# Mutations in a minibinder against a Single Cache domain-containing protein

The target is a bacterial Single Cache domain-containing protein.

Target sequence: MLTRFVKLWMAGLFTLGLMSFPAQAAEHGSANEAKAMVQKAIDAMKKHGVEATVAEINKRDGQYQDRDLYVVVYDMNGKNLAHLNPKMVGKEMFDLTDIDGKFFIRERIELVKAKGKAWQDYKFINPTTKQIEPKSMYVEKFENVIVGCGIYK

Starting binder: MSEEEREALETAKRVIMAIQMNDPDVLRYVREKVDFSSDEFREIAREVVEYFQRHPINIDDDKKEIFREAGIDPDKFIELLKEKLRQ

A model of the two together, with the target as the first chain:
Amino acid sequence: MLTRFVKLWMAGLFTLGLMSFPAQAAEHGSANEAKAMVQKAIDAMKKHGVEATVAEINKRDGQYQDRDLYVVVYDMNGKNLAHLNPKMVGKEMFDLTDIDGKFFIRERIELVKAKGKAWQDYKFINPTTKQIEPKSMYVEKFENVIVGCGIYK
Amino acid sequence: MSEEEREALETAKRVIMAIQMNDPDVLRYVREKVDFSSDEFREIAREVVEYFQRHPINIDDDKKEIFREAGIDPDKFIELLKEKLRQ
Repeated sequence: MLTRFVKLWMAGLFTLGLMSFPAQAAEHGSANEAKAMVQKAIDAMKKHGVEATVAEINKRDGQYQDRDLYVVVYDMNGKNLAHLNPKMVGKEMFDLTDIDGKFFIRERIELVKAKGKAWQDYKFINPTTKQIEPKSMYVEKFENVIVGCGIYK
Repeated sequence: MSEEEREALETAKRVIMAIQMNDPDVLRYVREKVDFSSDEFREIAREVVEYFQRHPINIDDDKKEIFREAGIDPDKFIELLKEKLRQ
């Protein structure tokens, strides 16, 4: 009698322990992974040109999208050249704001003009969680484009 | 300061971002979850209209399609943008 109850308790605790394990293999891309995504895109631009690389970035399920990481490309006037949402490709984004009214594309242009590369903080909808979350984007100027990849904090 | 007013403001900000980014998911949420006769809907609509009166946006065919996918009449939205300036 007692031995059977102890076994049931131990099995229950073991099962609860397994169910309590976080199911969170890295749900968010890291800062180092975002930088690596940007460097991969820039290396491809050096090898194959900006236009060919932009076309590759815009392919669905390609190497420039991983979990919540995706590469974006803008020209220096705020036109999007590559985006996760294909309805944004070719759109003028200079006047767009984040949830707090920040002109985040204008700031991005000024950051890369001043520094060549930088981290930019803003707020954005996470396409995985559907929540508005703090986002940081690594951005780097290459020739006449801006290449970026963001992380959700 | 009310919780309802804060939620309406946050929803309005999400709607503004969704319109700018051609993303219908938040617009569909508003259609499906918010009573169009409610004070919450009127506050959301007011904030969104006032924002785009201060920051004009091009309502192209892609944006009209996003409104239709979300079940929102794009011509009514455009008309509201015009009417607010007269009041």

Every structure and every verdict on binding comes from prediction, not measurement.

## N22D and Y51F

With N22D and Y51F, affinity for the target will probably fall steeply. In the starting binder, loop residue N22 hydrogen bonds to the backbone of target K87, rests against target M88, and bonds through its own backbone to target N85. Binder Y51, in helix 3, hydrogen bonds to target T97.

Aspartate replaces a neutral amide with a charge, and phenylalanine removes a hydroxyl. The variant cannot be placed reliably on the target, and this design alone cannot divide the blame. The starting binder remains the incumbent, the best design so far.

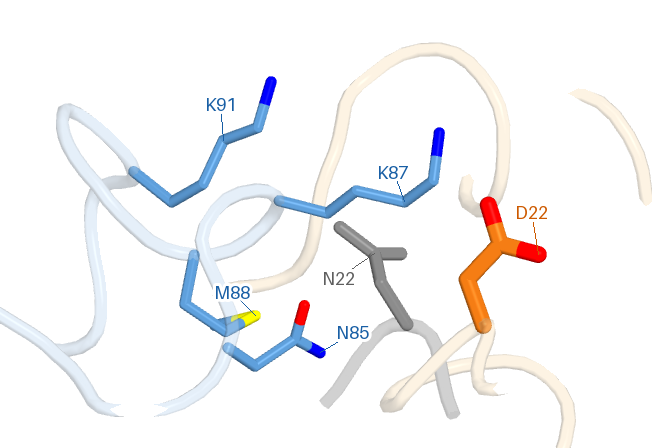
N22D is overlaid on the earlier pose, with the old side chain gray, the new one orange, and target N85, K87, M88 and K91 blue. The close-ups each come from a single predicted structure, whose polar contacts are dashed; some don't hold up in repeat predictions, and the text doesn't count them.

## N22D and K82S

The N22D and K82S variant probably binds far worse, and is set aside. Binder K82, in helix 5, has no lasting contact with the target, and again no trustworthy complex emerges. Suspicion falls on the shared N22D: a carboxylate is costly to strip of water and may sit badly beside the backbone of target K87.

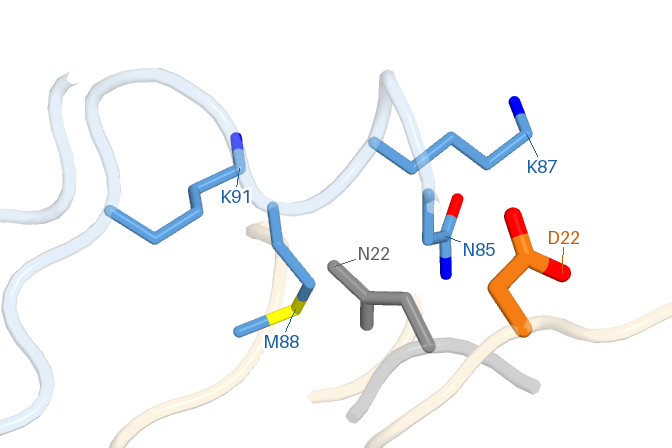
N22D is overlaid on the earlier pose beside target N85, K87, M88 and K91.

## H55E and E65S

As a variant of the incumbent, H55E with E65S is predicted to be a weaker binder, and neither mutation is kept. Binder loop position 55 does not engage the target as histidine or glutamate. Binder E65, in helix 4, grazes target K87, and serine gives up that touch. A lost charge attraction could contribute, but these faint contacts explain little.

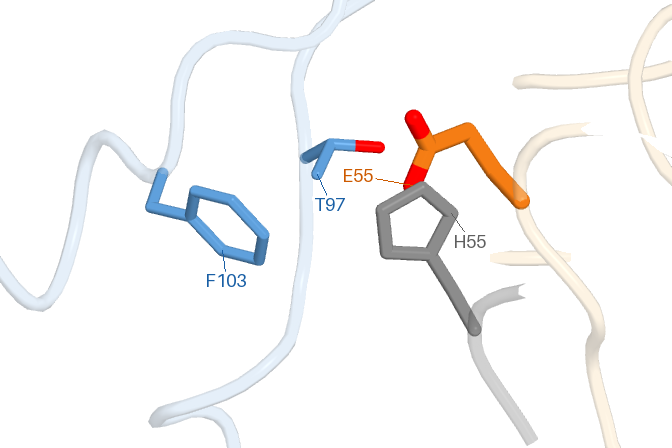
H55E is shown with target T97 and F103.

## Q20R and N22D

Predicted affinity after Q20R and N22D stands far below that of the incumbent, which stays. Binder Q20, in helix 1, lies against target L96 and hydrogen bonds to the backbone of target T97. What the longer, charged arginine does there is unknown, because the variant's placement is uncertain. N22D has now accompanied a large loss with three different partners, making it the likely cause.

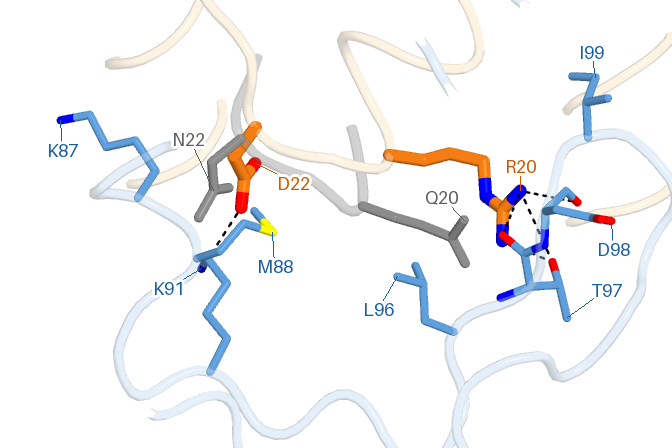
N22D and Q20R are shown with target K87, M88, K91 and L96 to I99.

## R14Q and H55Y

For R14Q with H55Y, predicted binding goes up. In helix 1, binder R14 leans on target I132, whereas Q14 hydrogen bonds to target Q131 and the backbone of target K130. Binder Y55 lays its larger ring against target T97 and G101, a surface the histidine left unused.

Elsewhere, binder Q20 adds a hydrogen bond to target T97, and binder Y29 meets target K130. Binder M17 leaves target D98, and binder D60 loses its salt bridge to target K91. Either mutation could supply the gain, and both pass into the new incumbent.

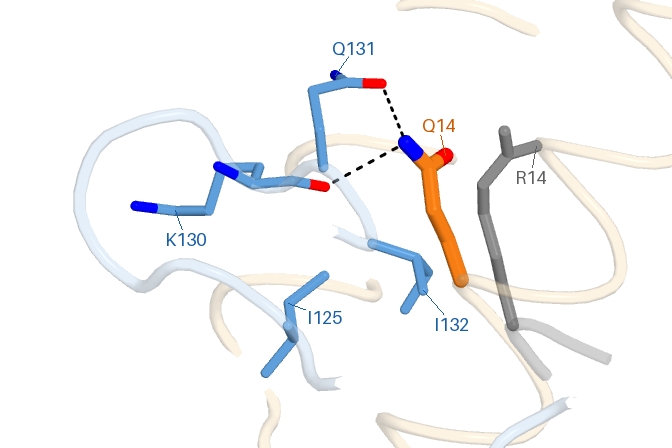
R14Q is shown with target I125, K130, Q131 and I132.

## Q20K and Y55N

The Q20K and Y55N variant behaves, in the prediction, as the incumbent's equal, and is not adopted. Binder K20 keeps glutamine's contacts with target L96 and T97, plausibly because it too has an aliphatic stem and a hydrogen-bonding tip. The small N55 loses the ring's contacts, and binder Y51 loses its hydrogen bonds.

New packing may compensate: binder M17 exchanges target F124 for D98 and I99, while binder M21 reaches target L96.

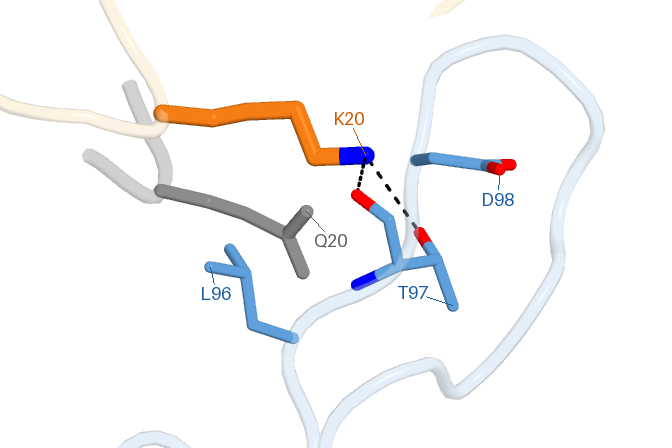
Q20K is shown with target L96, T97 and D98.

## Y29H and D62G

With Y29H and D62G, affinity will probably stay about where it is. Binder Y29, in helix 2, touches target K130 and hydrogen bonds to target Q131, while binder D62, in helix 4, forms a salt bridge with target K91. Neither replacement holds on to the target, which suggests that these interactions add little net stability. The incumbent is unchanged.

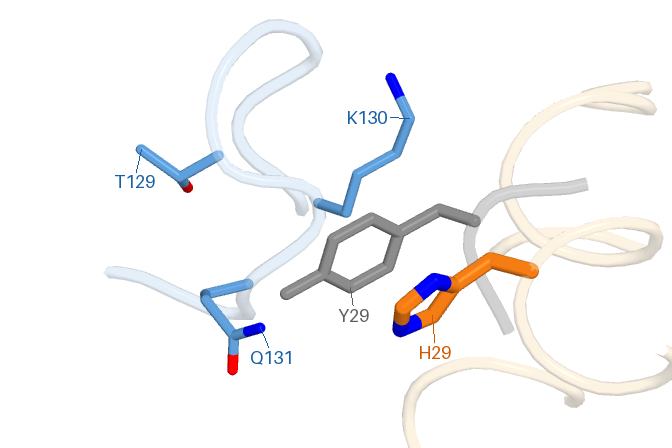
Y29H is shown with target T129, K130 and Q131.

## Y51F

The Y51F variant probably binds about as well as the incumbent. Without its hydroxyl, binder residue 51 gives up hydrogen bonds to target T97 and the backbone of target D98, and the ring sits against target I99. Binder Q20 also loses a bond to target T97.

The hydroxyl thus appears dispensable, which further implicates N22D in the first design. The incumbent keeps Y51.

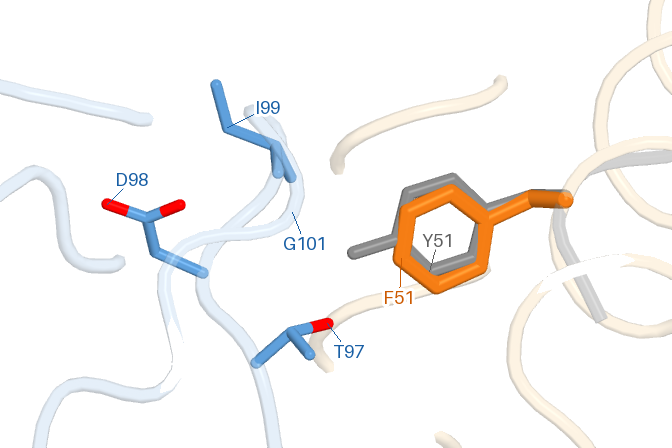
Y51F is shown with target T97, D98, I99 and G101.

## D25N and I66F

As a variant of the incumbent, D25N with I66F is expected to be a much weaker binder, and is dropped. Binder position 25, in helix 2, only brushes target K130 before and after. In helix 4, binder I66 rests on target K87, but F66 does not.

Binder N22 also loses its hydrogen bond to target K87 and its contact with target M88, and binder Q14 releases the backbone of target K130. The bulky ring may unsettle the fit around target K87, although removing the charge of binder D25 could also matter.

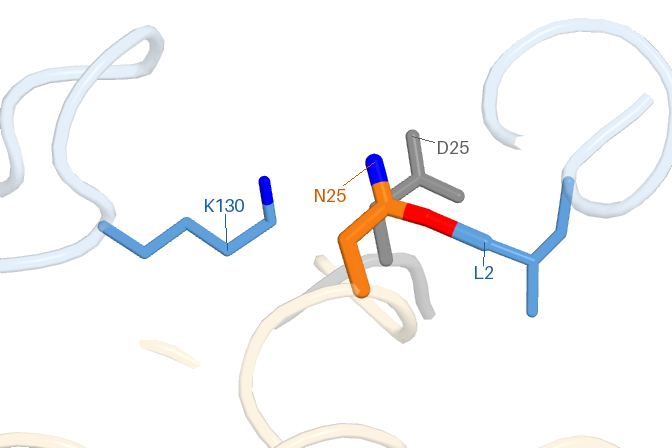
D25N is shown with target L2 and K130.

## N22Y and D25Q

Computed affinity after N22Y and D25Q stands level with that of the incumbent, which is retained. Binder Y22 keeps the backbone hydrogen bond to target N85 and lies along target K87 and K91, giving up asparagine's bond to the former and its contact with target M88. Binder Q25 still only skims target K130. Binder M17 gains target D98, and binder M21 shifts from target M93 to L96.

Since position 22 can do without its amide, the trouble with aspartate is probably its charge. Position 25 also loses its charge harmlessly here, pointing toward I66F in the preceding design.

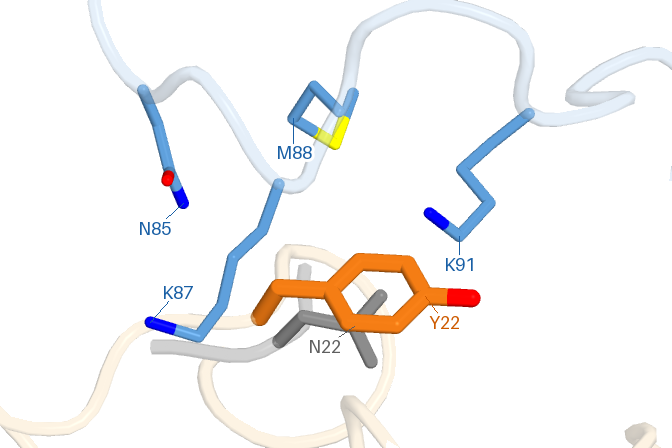
N22Y is shown with target N85, K87, M88 and K91.

## K13Q

For K13Q, modelled binding goes up, and the mutation joins the incumbent. Binder position 13, in helix 1, lies against target I99 as either residue, and the salt bridge from binder D60 to target K91 returns. The gain belongs to this lone mutation, although its local contact is unchanged. A neutral amide may be easier than a charge to hold beside a hydrophobic isoleucine.

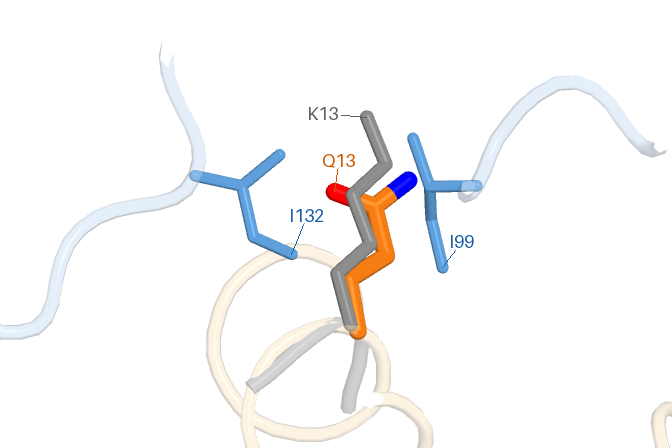
K13Q is shown with target I99 and I132.

## Y55M and P56Q

The Y55M and P56Q variant behaves as a poorer binder in the prediction, and is not kept. Binder Y55 now covers target T97, G101 and F103, whereas methionine misses the glycine. Neighbouring loop position 56 stays off the target. Binder M17 gains target D98, but binder D60 parts from target K91.

A flat ring may cover the exposed backbone at glycine better than a flexible chain does, and removing proline may loosen the loop. The two effects cannot be separated here.

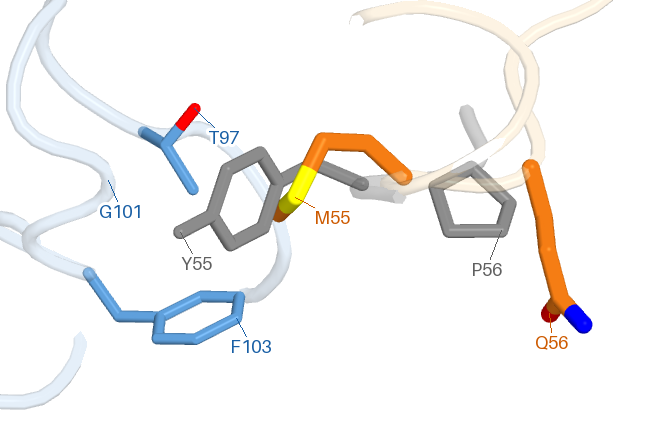
Y55M and P56Q are shown with target T97, G101 and F103.

## P24V and K84A

With P24V and K84A, affinity will probably increase, and both enter the incumbent. Binder P24, in helix 2, touches target K87, but V24 does not. Binder position 84, in helix 5, makes no lasting contact in either form.

The gain seems indirect. Binder M17, M21 and V26 pick up target D98, H83 and K130, respectively, while binder Q14 and Y29 lose hydrogen bonds to target Q131 and binder D60 loses its salt bridge. Replacing the rigid proline may let nearby hydrophobic side chains settle, although neither mutation is tested alone.

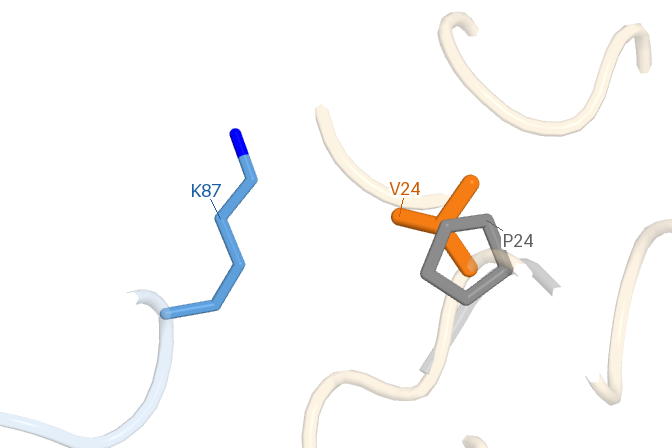
P24V is shown with target K87.

## Q13K and Y55N

The Q13K and Y55N variant probably binds far worse, so the incumbent stands. Binder K13 still meets target I99, but restores a charge whose removal was favorable. Binder N55 leaves target G101 and F103 and scarcely reaches target T97, while binder M21 loses target H83.

Both mutations may contribute. Y55N was tolerated alongside Q20K, so any cost it carries appears to depend on context.

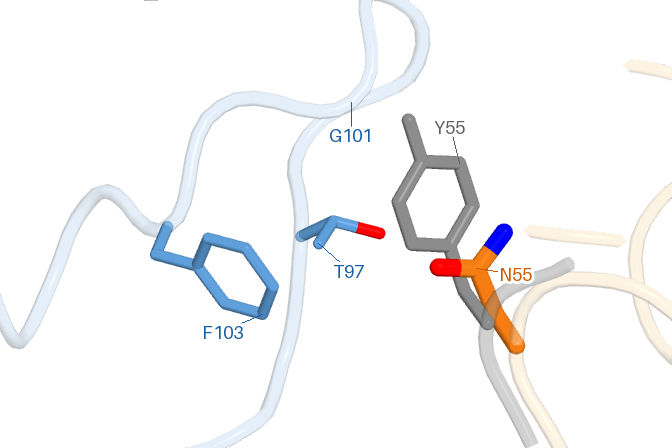
Y55N is shown with target T97, G101 and F103.

## D25E and I57E

As a variant of the incumbent, D25E with I57E is a weaker predicted binder, and is discarded. Lengthening binder residue 25 leaves its contact with target K130 marginal. Binder loop residue I57 does not engage the target, and E57 just grazes target L96. A charge near that leucine, or poorer packing within the binder, might be responsible, but the contacts do not settle it.

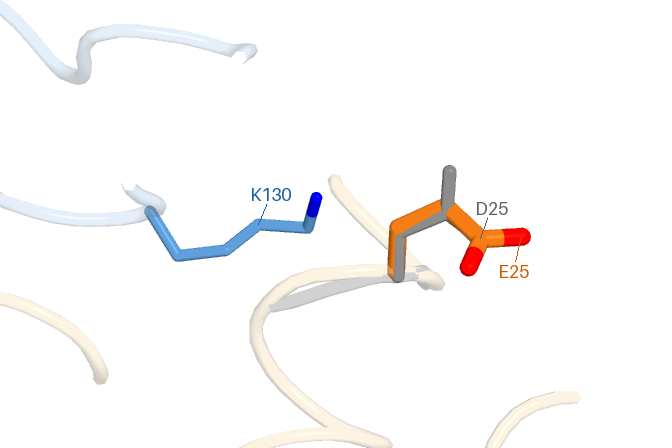
D25E is shown beside target K130, with the old binder overlaid on the new pose.

## Q14R and Q20K

Expected affinity after Q14R and Q20K stands below that of the incumbent, and neither is adopted. Binder R14 gives up the hydrogen bond to the backbone of target K130, instead touching and bonding to target Q131. Binder K20 again preserves the contacts with target L96 and T97. Binder M21 trades target H83 for L96, binder V26 leaves target K130, and binder Y51 loses its bond to target T97.

Because Q20K was tolerated earlier, arginine at position 14 is the likelier liability, though it is not isolated.

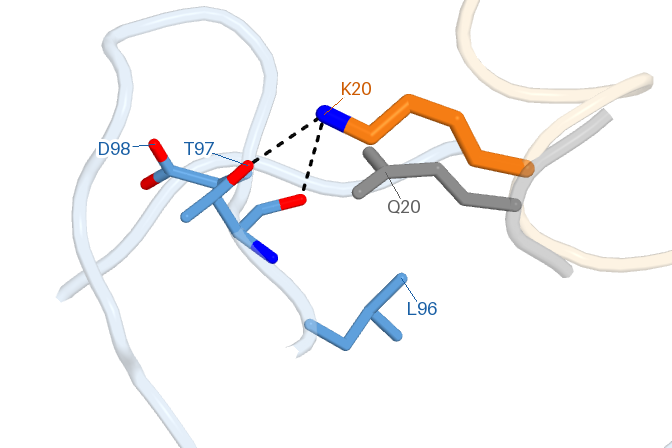
Q20K is shown with target L96, T97 and D98.

## The resulting binder

The best design carries K13Q, R14Q, P24V, H55Y and K84A. It is predicted to bind far better than the starting binder, with a confidently modelled interface.

Final sequence: MSEEEREALETAQQVIMAIQMNDVDVLRYVREKVDFSSDEFREIAREVVEYFQRYPINIDDDKKEIFREAGIDPDKFIELLKEALRQ

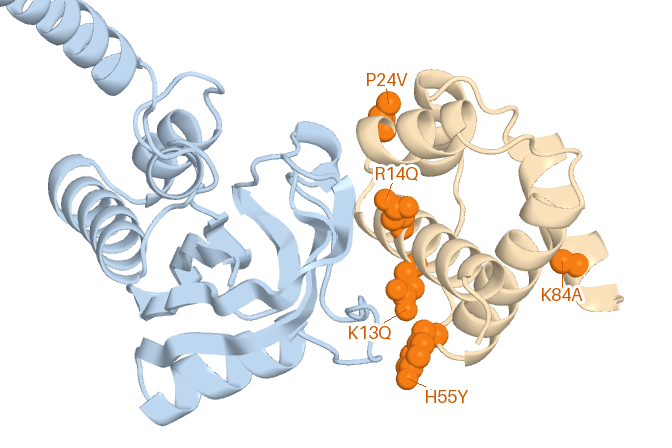
The whole complex shows the target in pale blue, the binder in pale orange, and the side chains changed from the start as orange spheres.

## What this target wants

The predictions favor a hydrophobic center on binder helix 1. Binder M17 lies against target D98, F124, I125 and I132, and binder M21 against target H83, M88, M93 and F124, with binder I16 and V26 alongside. These positions are never mutated, so their importance is inferred from contacts.

Around that center, the favored binder residues are neutral: Q13 beside target I99, and Q14 bonding to the backbone of target K130. Binder position 20 accepts glutamine or, in one pairing, lysine, each spanning target L96 and T97. Binder position 22 accepts asparagine or tyrosine near target K87. Either tyrosine or phenylalanine serves at binder position 51, while tyrosine is the best-supported choice at 55, over target T97, G101 and F103. Binder V24 and A84 are favored as a pair.

The predictions argue most strongly against aspartate at binder position 22, and also against restoring positive charge at 13 and probably 14. Paired mutations cast doubt on phenylalanine at 66, glutamate at 55 or 57, and removal of proline at 56. Salt bridges to target K91 and hydrogen bonds to target Q131 appear expendable, so the predictions favor preserving close packing and neutral polar contacts ahead of them.